Designing a nanobody against FlhE

The surface this nanobody covers on FlhE, a flagellar protein from Salinicola, is a patch of beta strands bordered by loops. It mixes hydrophobic side chains with polar and charged ones. Every structure and outcome here comes from a prediction model, and none reflects a binding measurement.

The target sequence, which may be a single domain of the protein, is: MSLALTLCATLGTSEAVAAAAGSWVGALPRQVVVASQRALSSDQVMPPAHLGQASVTRVSWRFDVEGPVQGLEAKLCQAELCVALDTTHGSTRRFAGRDAAQPLRFEFRLRPRSGTRAVISHGQIMVDFARGAPLTGGKKAK

The starting nanobody is: DVQLVESGGGLVQPGGSLRLSCAASESSIGSNPIAWYRQGPGEQRELVAVIWIRGDLFYADSVKGRFTISRDNAKNMVYLLMSNLRPEDTAVYYCNRGTNTPWGQGTQVTVSS

Numbering runs sequentially along each chain and follows no antibody scheme. In the starting model, the nanobody's CDR2 lies across the target's Val25, Arg62, His122, Gln124 and Met126. CDR1 touches target Ala27, and framework residues reach target Ser23 and Arg131. All mutations are in the nanobody, and each design is built on the current lead, initially this starting sequence.

1. Isoleucine 53 to threonine and arginine 54 to tryptophan in CDR2 come with glycine 98 to leucine and threonine 99 to isoleucine in CDR3. Ile53 packs against target His122, while Arg54 forms a salt bridge with target Asp64 but sits beside the like-charged Arg62. Gly98 grazes target Val25 and Gly26, and Thr99 has no lasting contact. The combination is predicted to be very harmful and is dropped. The model cannot place the nanobody reliably, so there are no new contacts to read. Added bulk may be responsible, but no one mutation can be blamed.

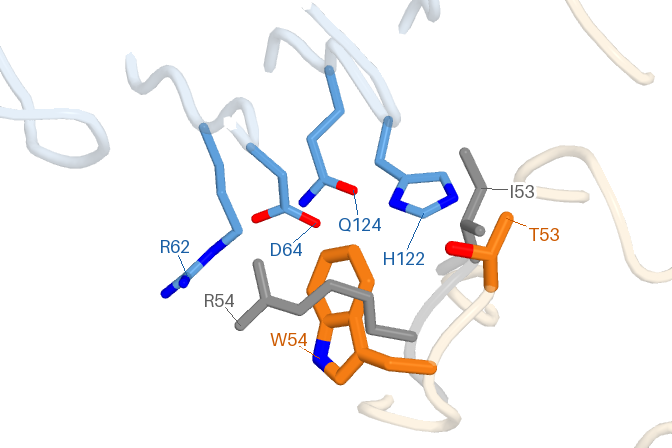
Arginine 54 to tryptophan and isoleucine 53 to threonine, overlaid on the starting pose, with old side chains gray, new ones orange, and target Arg62, Asp64, His122 and Gln124 blue. These views use one predicted model apiece and draw its polar contacts as dashes; the text counts only contacts that most of the models share.

2. Phenylalanine 58 to arginine replaces a CDR2 ring that rests on target Met126. The mutation is predicted to be harmless, without being an improvement, and the lead stays. Arginine keeps the Met126 contact and adds a salt bridge to target Asp128. Nearby packing rearranges, with the nanobody's Trp52 leaving target Val25 and touching Ser60, so gains and losses may cancel.

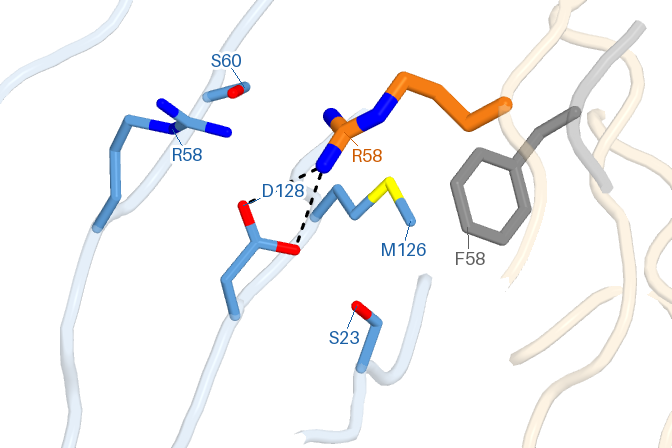
Phenylalanine 58 to arginine, with target Ser23, Arg58, Ser60, Met126 and Asp128.

3. This design combines serine 31 to glutamate and proline 33 to leucine in CDR1 with arginine 54 to serine and threonine 99 to serine. Ser31 and Thr99 have no stable partners, Pro33 lies against target Ala27, and Arg54 is near target Arg62 and Asp64. The calculation favors the design, and all four mutations pass into the new lead. Leu33 packs against target Val25 and Gln124, while Glu31 just reaches His122. Ser99 pairs backbone to backbone with target Val25, hydrogen bonds to the main chain of Val25 and Met46, and touches Pro48. Ser54 gives up the salt bridge but also removes a positive charge from beside target Arg62. Better packing, backbone pairing and less repulsion could all contribute, and their shares cannot be separated.

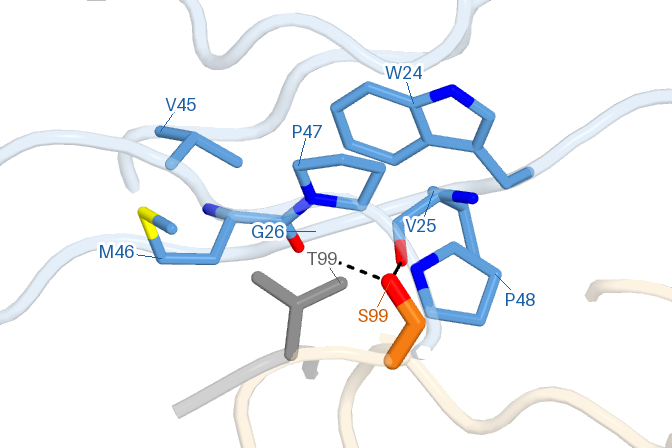
Threonine 99 to serine, with target Trp24 to Gly26 and Val45 to Pro48.

4. Leucine 33 to serine, tryptophan 52 to phenylalanine, isoleucine 53 to glutamine and serine 99 to phenylalanine are made together. Leu33, Trp52 and Ile53 all touch target Gln124, and between them also cover Val25, Arg62, His122 and Met126. Ser99 holds the target backbone at Val25 and Met46. The design scores far below the current lead and is discarded. No dependable pose emerges. Plausibly, losing hydrophobic surface while putting a ring in place of a small hydrogen-bonding residue is too much at once.

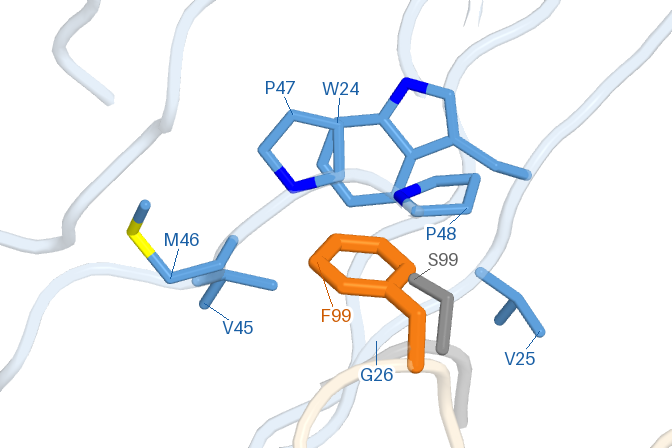
Serine 99 to phenylalanine, overlaid on the lead's pose, with target Val25, Gly26, Met46 and Pro48.

5. Asparagine 100 to methionine alters a CDR3 residue that hydrogen bonds to the backbone of target Ala27 and leans on Met46. The calculation is indifferent, so asparagine stays. Methionine packs against Ala27 instead, suggesting that the hydrogen bond is replaceable.

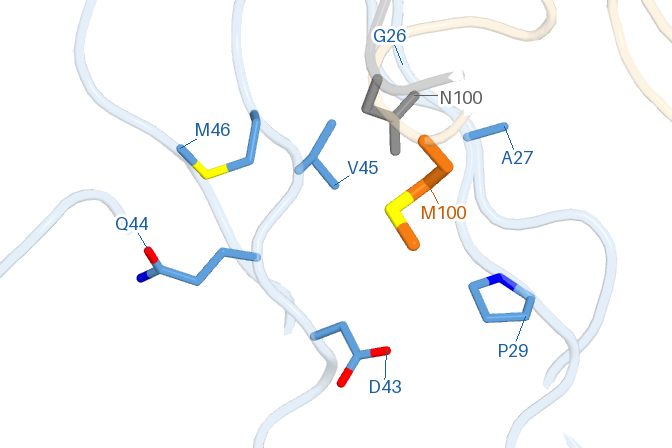
Asparagine 100 to methionine, with target Ala27, Val45 and Met46.

6. Alanine 35 to methionine in CDR1 and tryptophan 52 to phenylalanine accompany arginine 97 to asparagine and glycine 98 to arginine in CDR3. Trp52 spans target Arg62, Gln124 and Met126, whereas the other three only brush the strand from Val25 to Ala27. The set is predicted to destabilize the complex and is not kept. Met35 and Phe52 both contact target Val25, but the smaller ring keeps only Gln124 of its former partners, and neither new CDR3 residue finds one. The nanobody also loses the Leu33 packing and the Ser99 backbone pairing. Crowding around Val25 could be the cause, although no mutation is isolated.

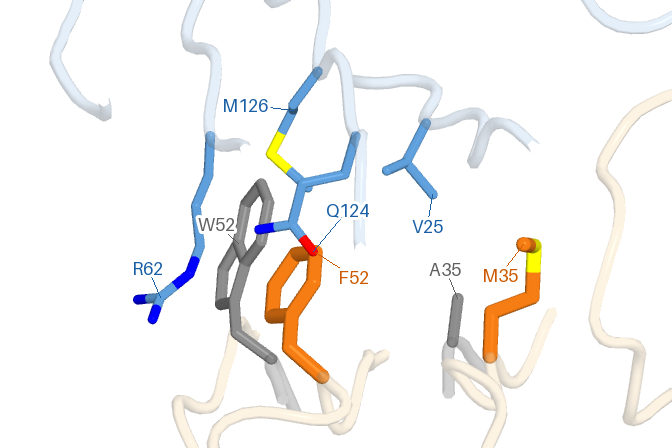
Tryptophan 52 to phenylalanine and alanine 35 to methionine, with target Val25, Arg62, Gln124 and Met126.

7. Phenylalanine 58 to arginine returns on the current lead, where the ring touches target Ser23 and Met126. It scores about level and is not adopted. The arginine again packs on Met126 and pairs with Asp128, but here it also approaches the target's own Arg58. That repulsion may offset the salt bridge, though it would not explain the even result in design 2.

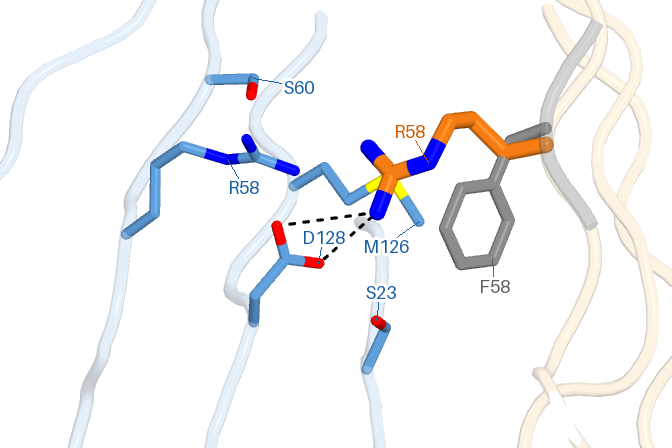
Phenylalanine 58 to arginine, with target Ser23, Arg58, Met126 and Asp128.

8. Glycine 98 to alanine adds a methyl group where CDR3 skims target Val25 and Gly26. The calculation disfavors it, and glycine remains. Alanine does pack against Gly26, while the nanobody's framework Leu47 loses target Trp24. The loop may need to lie very close to this strand, or adopt a backbone shape that suits glycine. Either would fit the poor results of the designs with leucine or arginine here.

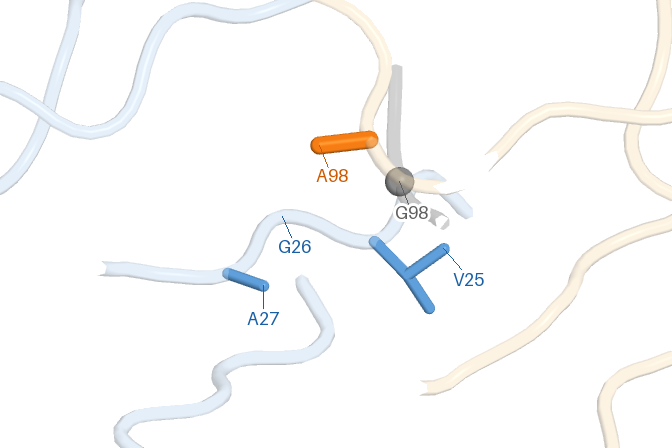
Glycine 98 to alanine, with target Val25, Gly26 and Ala27.

9. Asparagine 100 to lysine puts a charge on the residue that contacts target Ala27 and Met46. The mutation is predicted to be harmless but brings no gain, and the lead is unchanged. Lysine only grazes target Asp43. The Ser99 backbone pairing and some packing on target Ser23 and Trp24 disappear, while the framework gains contacts with target Arg131, perhaps in compensation.

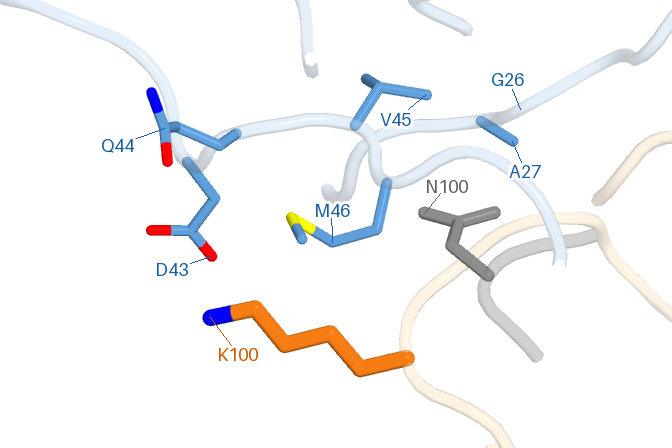
Asparagine 100 to lysine, with target Ala27, Asp43 and Met46.

10. Isoleucine 53 to threonine is now made alone, at a position that packs against target His122 and Gln124. It is predicted to stabilize the complex and joins the lead. Threonine keeps both contacts and adds hydrogen bonding to Gln124, including through the backbone. Alongside it, the nanobody's Glu31 hydrogen bonds to target His122 and Ser54 settles against Arg62. Threonine is branched like isoleucine but carries a hydroxyl, which probably suits these polar neighbors. Its presence in design 1 shows how a combination can hide a useful mutation.

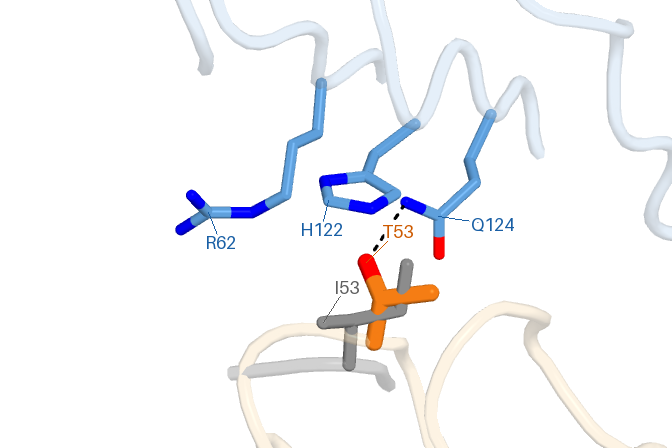
Isoleucine 53 to threonine, with target Arg62, His122 and Gln124.

11. Glutamate 31 to histidine changes the CDR1 residue that hydrogen bonds to target His122. The design scores much the same as the current lead, which keeps its glutamate. Histidine makes no persistent contact, so that hydrogen bond seems to be worth little.

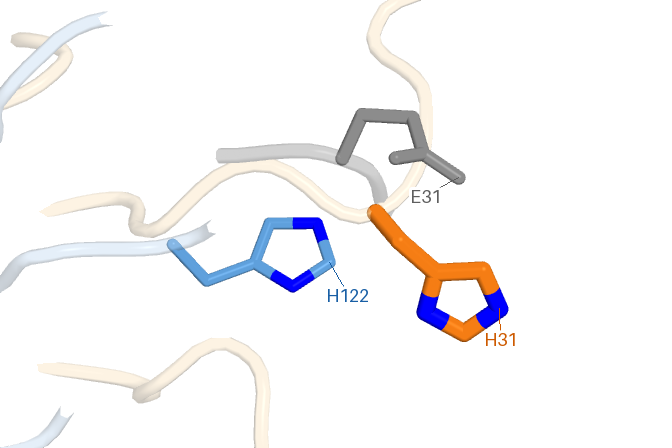
Glutamate 31 to histidine, with target His122.

12. Phenylalanine 58 to arginine is made with Thr53 in place, the ring still lying on target Ser23 and Met126. This time it is predicted to be helpful, and it is carried forward. Arginine makes the familiar Met126 contact and Asp128 salt bridge, and the nanobody's Leu47 and Val50 now pack against target Val25, though a few other contacts fade. The salt bridge also formed in designs 2 and 7, so it cannot be the whole explanation. Thr53 may seat CDR2 in a way that lets the arginine pay off.

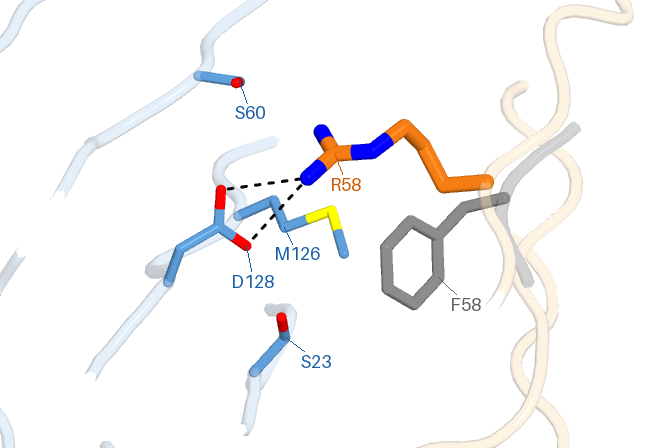
Phenylalanine 58 to arginine, with target Ser23, Ser60, Met126 and Asp128.

13. Serine 28 to threonine and arginine 58 to tyrosine come with asparagine 100 to serine and threonine 101 to proline. Ser28 in CDR1 and Thr101 in CDR3 have no steady partners, Arg58 engages target Met126 and Asp128, and Asn100 touches Met46. The design scores below the current lead and is set aside. Tyrosine keeps Met126 and hydrogen bonds to target Ser23, but the salt bridge is gone. Ser100 hardly reaches Met46, and the nanobody's Leu47 leaves target Trp24 and Val25. These losses are plausible causes, though proline could also distort CDR3 without touching the target.

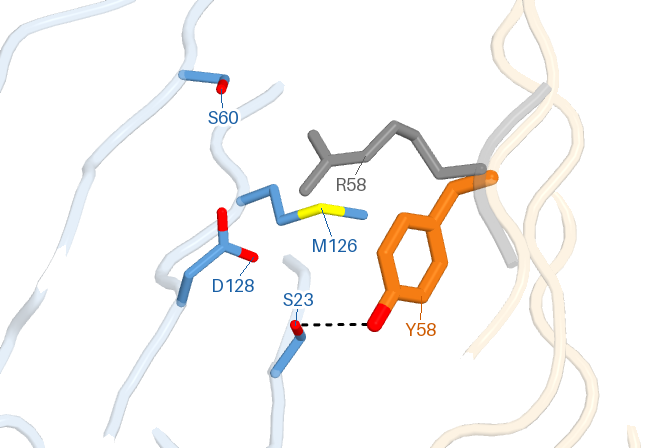
Arginine 58 to tyrosine, with target Ser23, Ser60, Met126 and Asp128.

14. Leucine 33 to glycine, arginine 58 to asparagine, glycine 98 to asparagine and asparagine 100 to aspartate involve all three CDRs. Leu33 covers target Val25 and Gln124, Arg58 meets Met126 and Asp128, Gly98 lies lightly over Val25 and Gly26, and Asn100 rests on Met46. The calculation strongly disfavors the design, and the lead stands. The predicted pose is too uncertain to interpret. Removing the leucine and arginine side chains while enlarging position 98 probably weakens several places together.

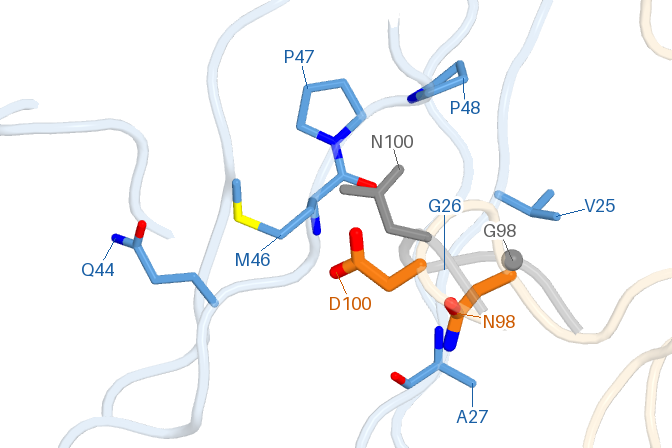
Asparagine 100 to aspartate and glycine 98 to asparagine, overlaid on the lead's pose, with target Val25, Gly26, Ala27 and Met46.

15. Leucine 33 to threonine puts a shorter, polar side chain where leucine packs against target Val25 and Gln124. It is predicted to be very harmful and is rejected. Threonine hydrogen bonds to Gln124, but the nanobody shifts. Its Leu47 comes off target Trp24 and Val25, and its Thr53 leaves His122, and new backbone hydrogen bonds elsewhere do not make up the difference. Leucine's hydrophobic bulk seems to hold the pose, consistent with the designs carrying serine or glycine here.

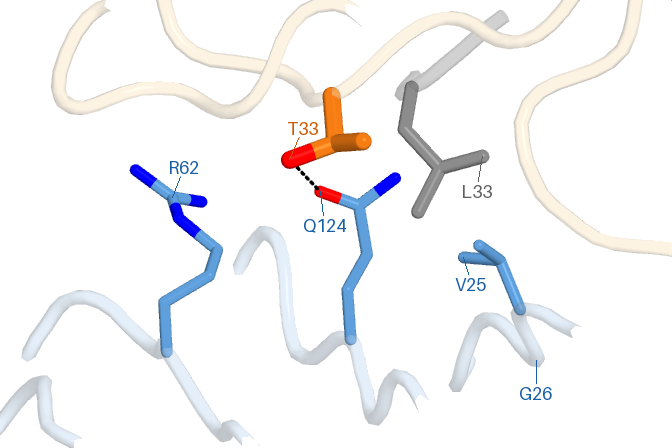
Leucine 33 to threonine, with target Val25, Gly26, Arg62 and Gln124.

The best sequence overall is design 12: DVQLVESGGGLVQPGGSLRLSCAASESSIGENLIAWYRQGPGEQRELVAVIWTSGDLRYADSVKGRFTISRDNAKNMVYLLMSNLRPEDTAVYYCNRGSNTPWGQGTQVTVSS

It carries Glu31, Leu33, Thr53, Ser54, Arg58 and Ser99. It scores far above the starting nanobody, and its interface is predicted with confidence.

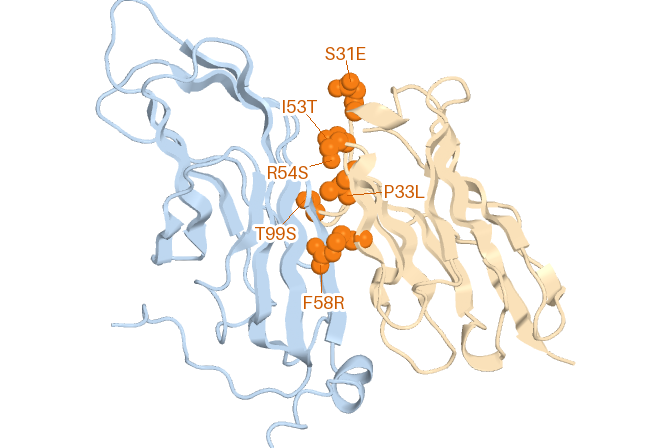
The final complex, with the target pale blue, the nanobody pale orange, and side chains that differ from the start as orange spheres.

For this target, the predictions favor hydrophobic cover over Val25, supplied by the nanobody's Leu33, Leu47 and Val50, with Leu33 the best supported. They favor a close approach to the backbone of that strand, where the nanobody's Tyr37 and small, polar Ser99 make hydrogen bonds and position 98 stays glycine. In CDR2, the favored model has the broad ring of Trp52 spanning target Ser60 to Arg62, Gln124 and Met126, and Thr53 both packing and hydrogen bonding at Gln124. Charges are complementary, with the nanobody's Asp56 meeting target Arg62 beside a neutral Ser54, and its Arg58 meeting target Asp128, a mutation favored only once Thr53 is present. Positions 31 and 100 appear tolerant. The predictions argue against a small or polar residue at 33 and any enlargement of 98. Less firmly, because these mutations came only in combinations, they also argue against a smaller ring at 52 and a bulky residue at 99.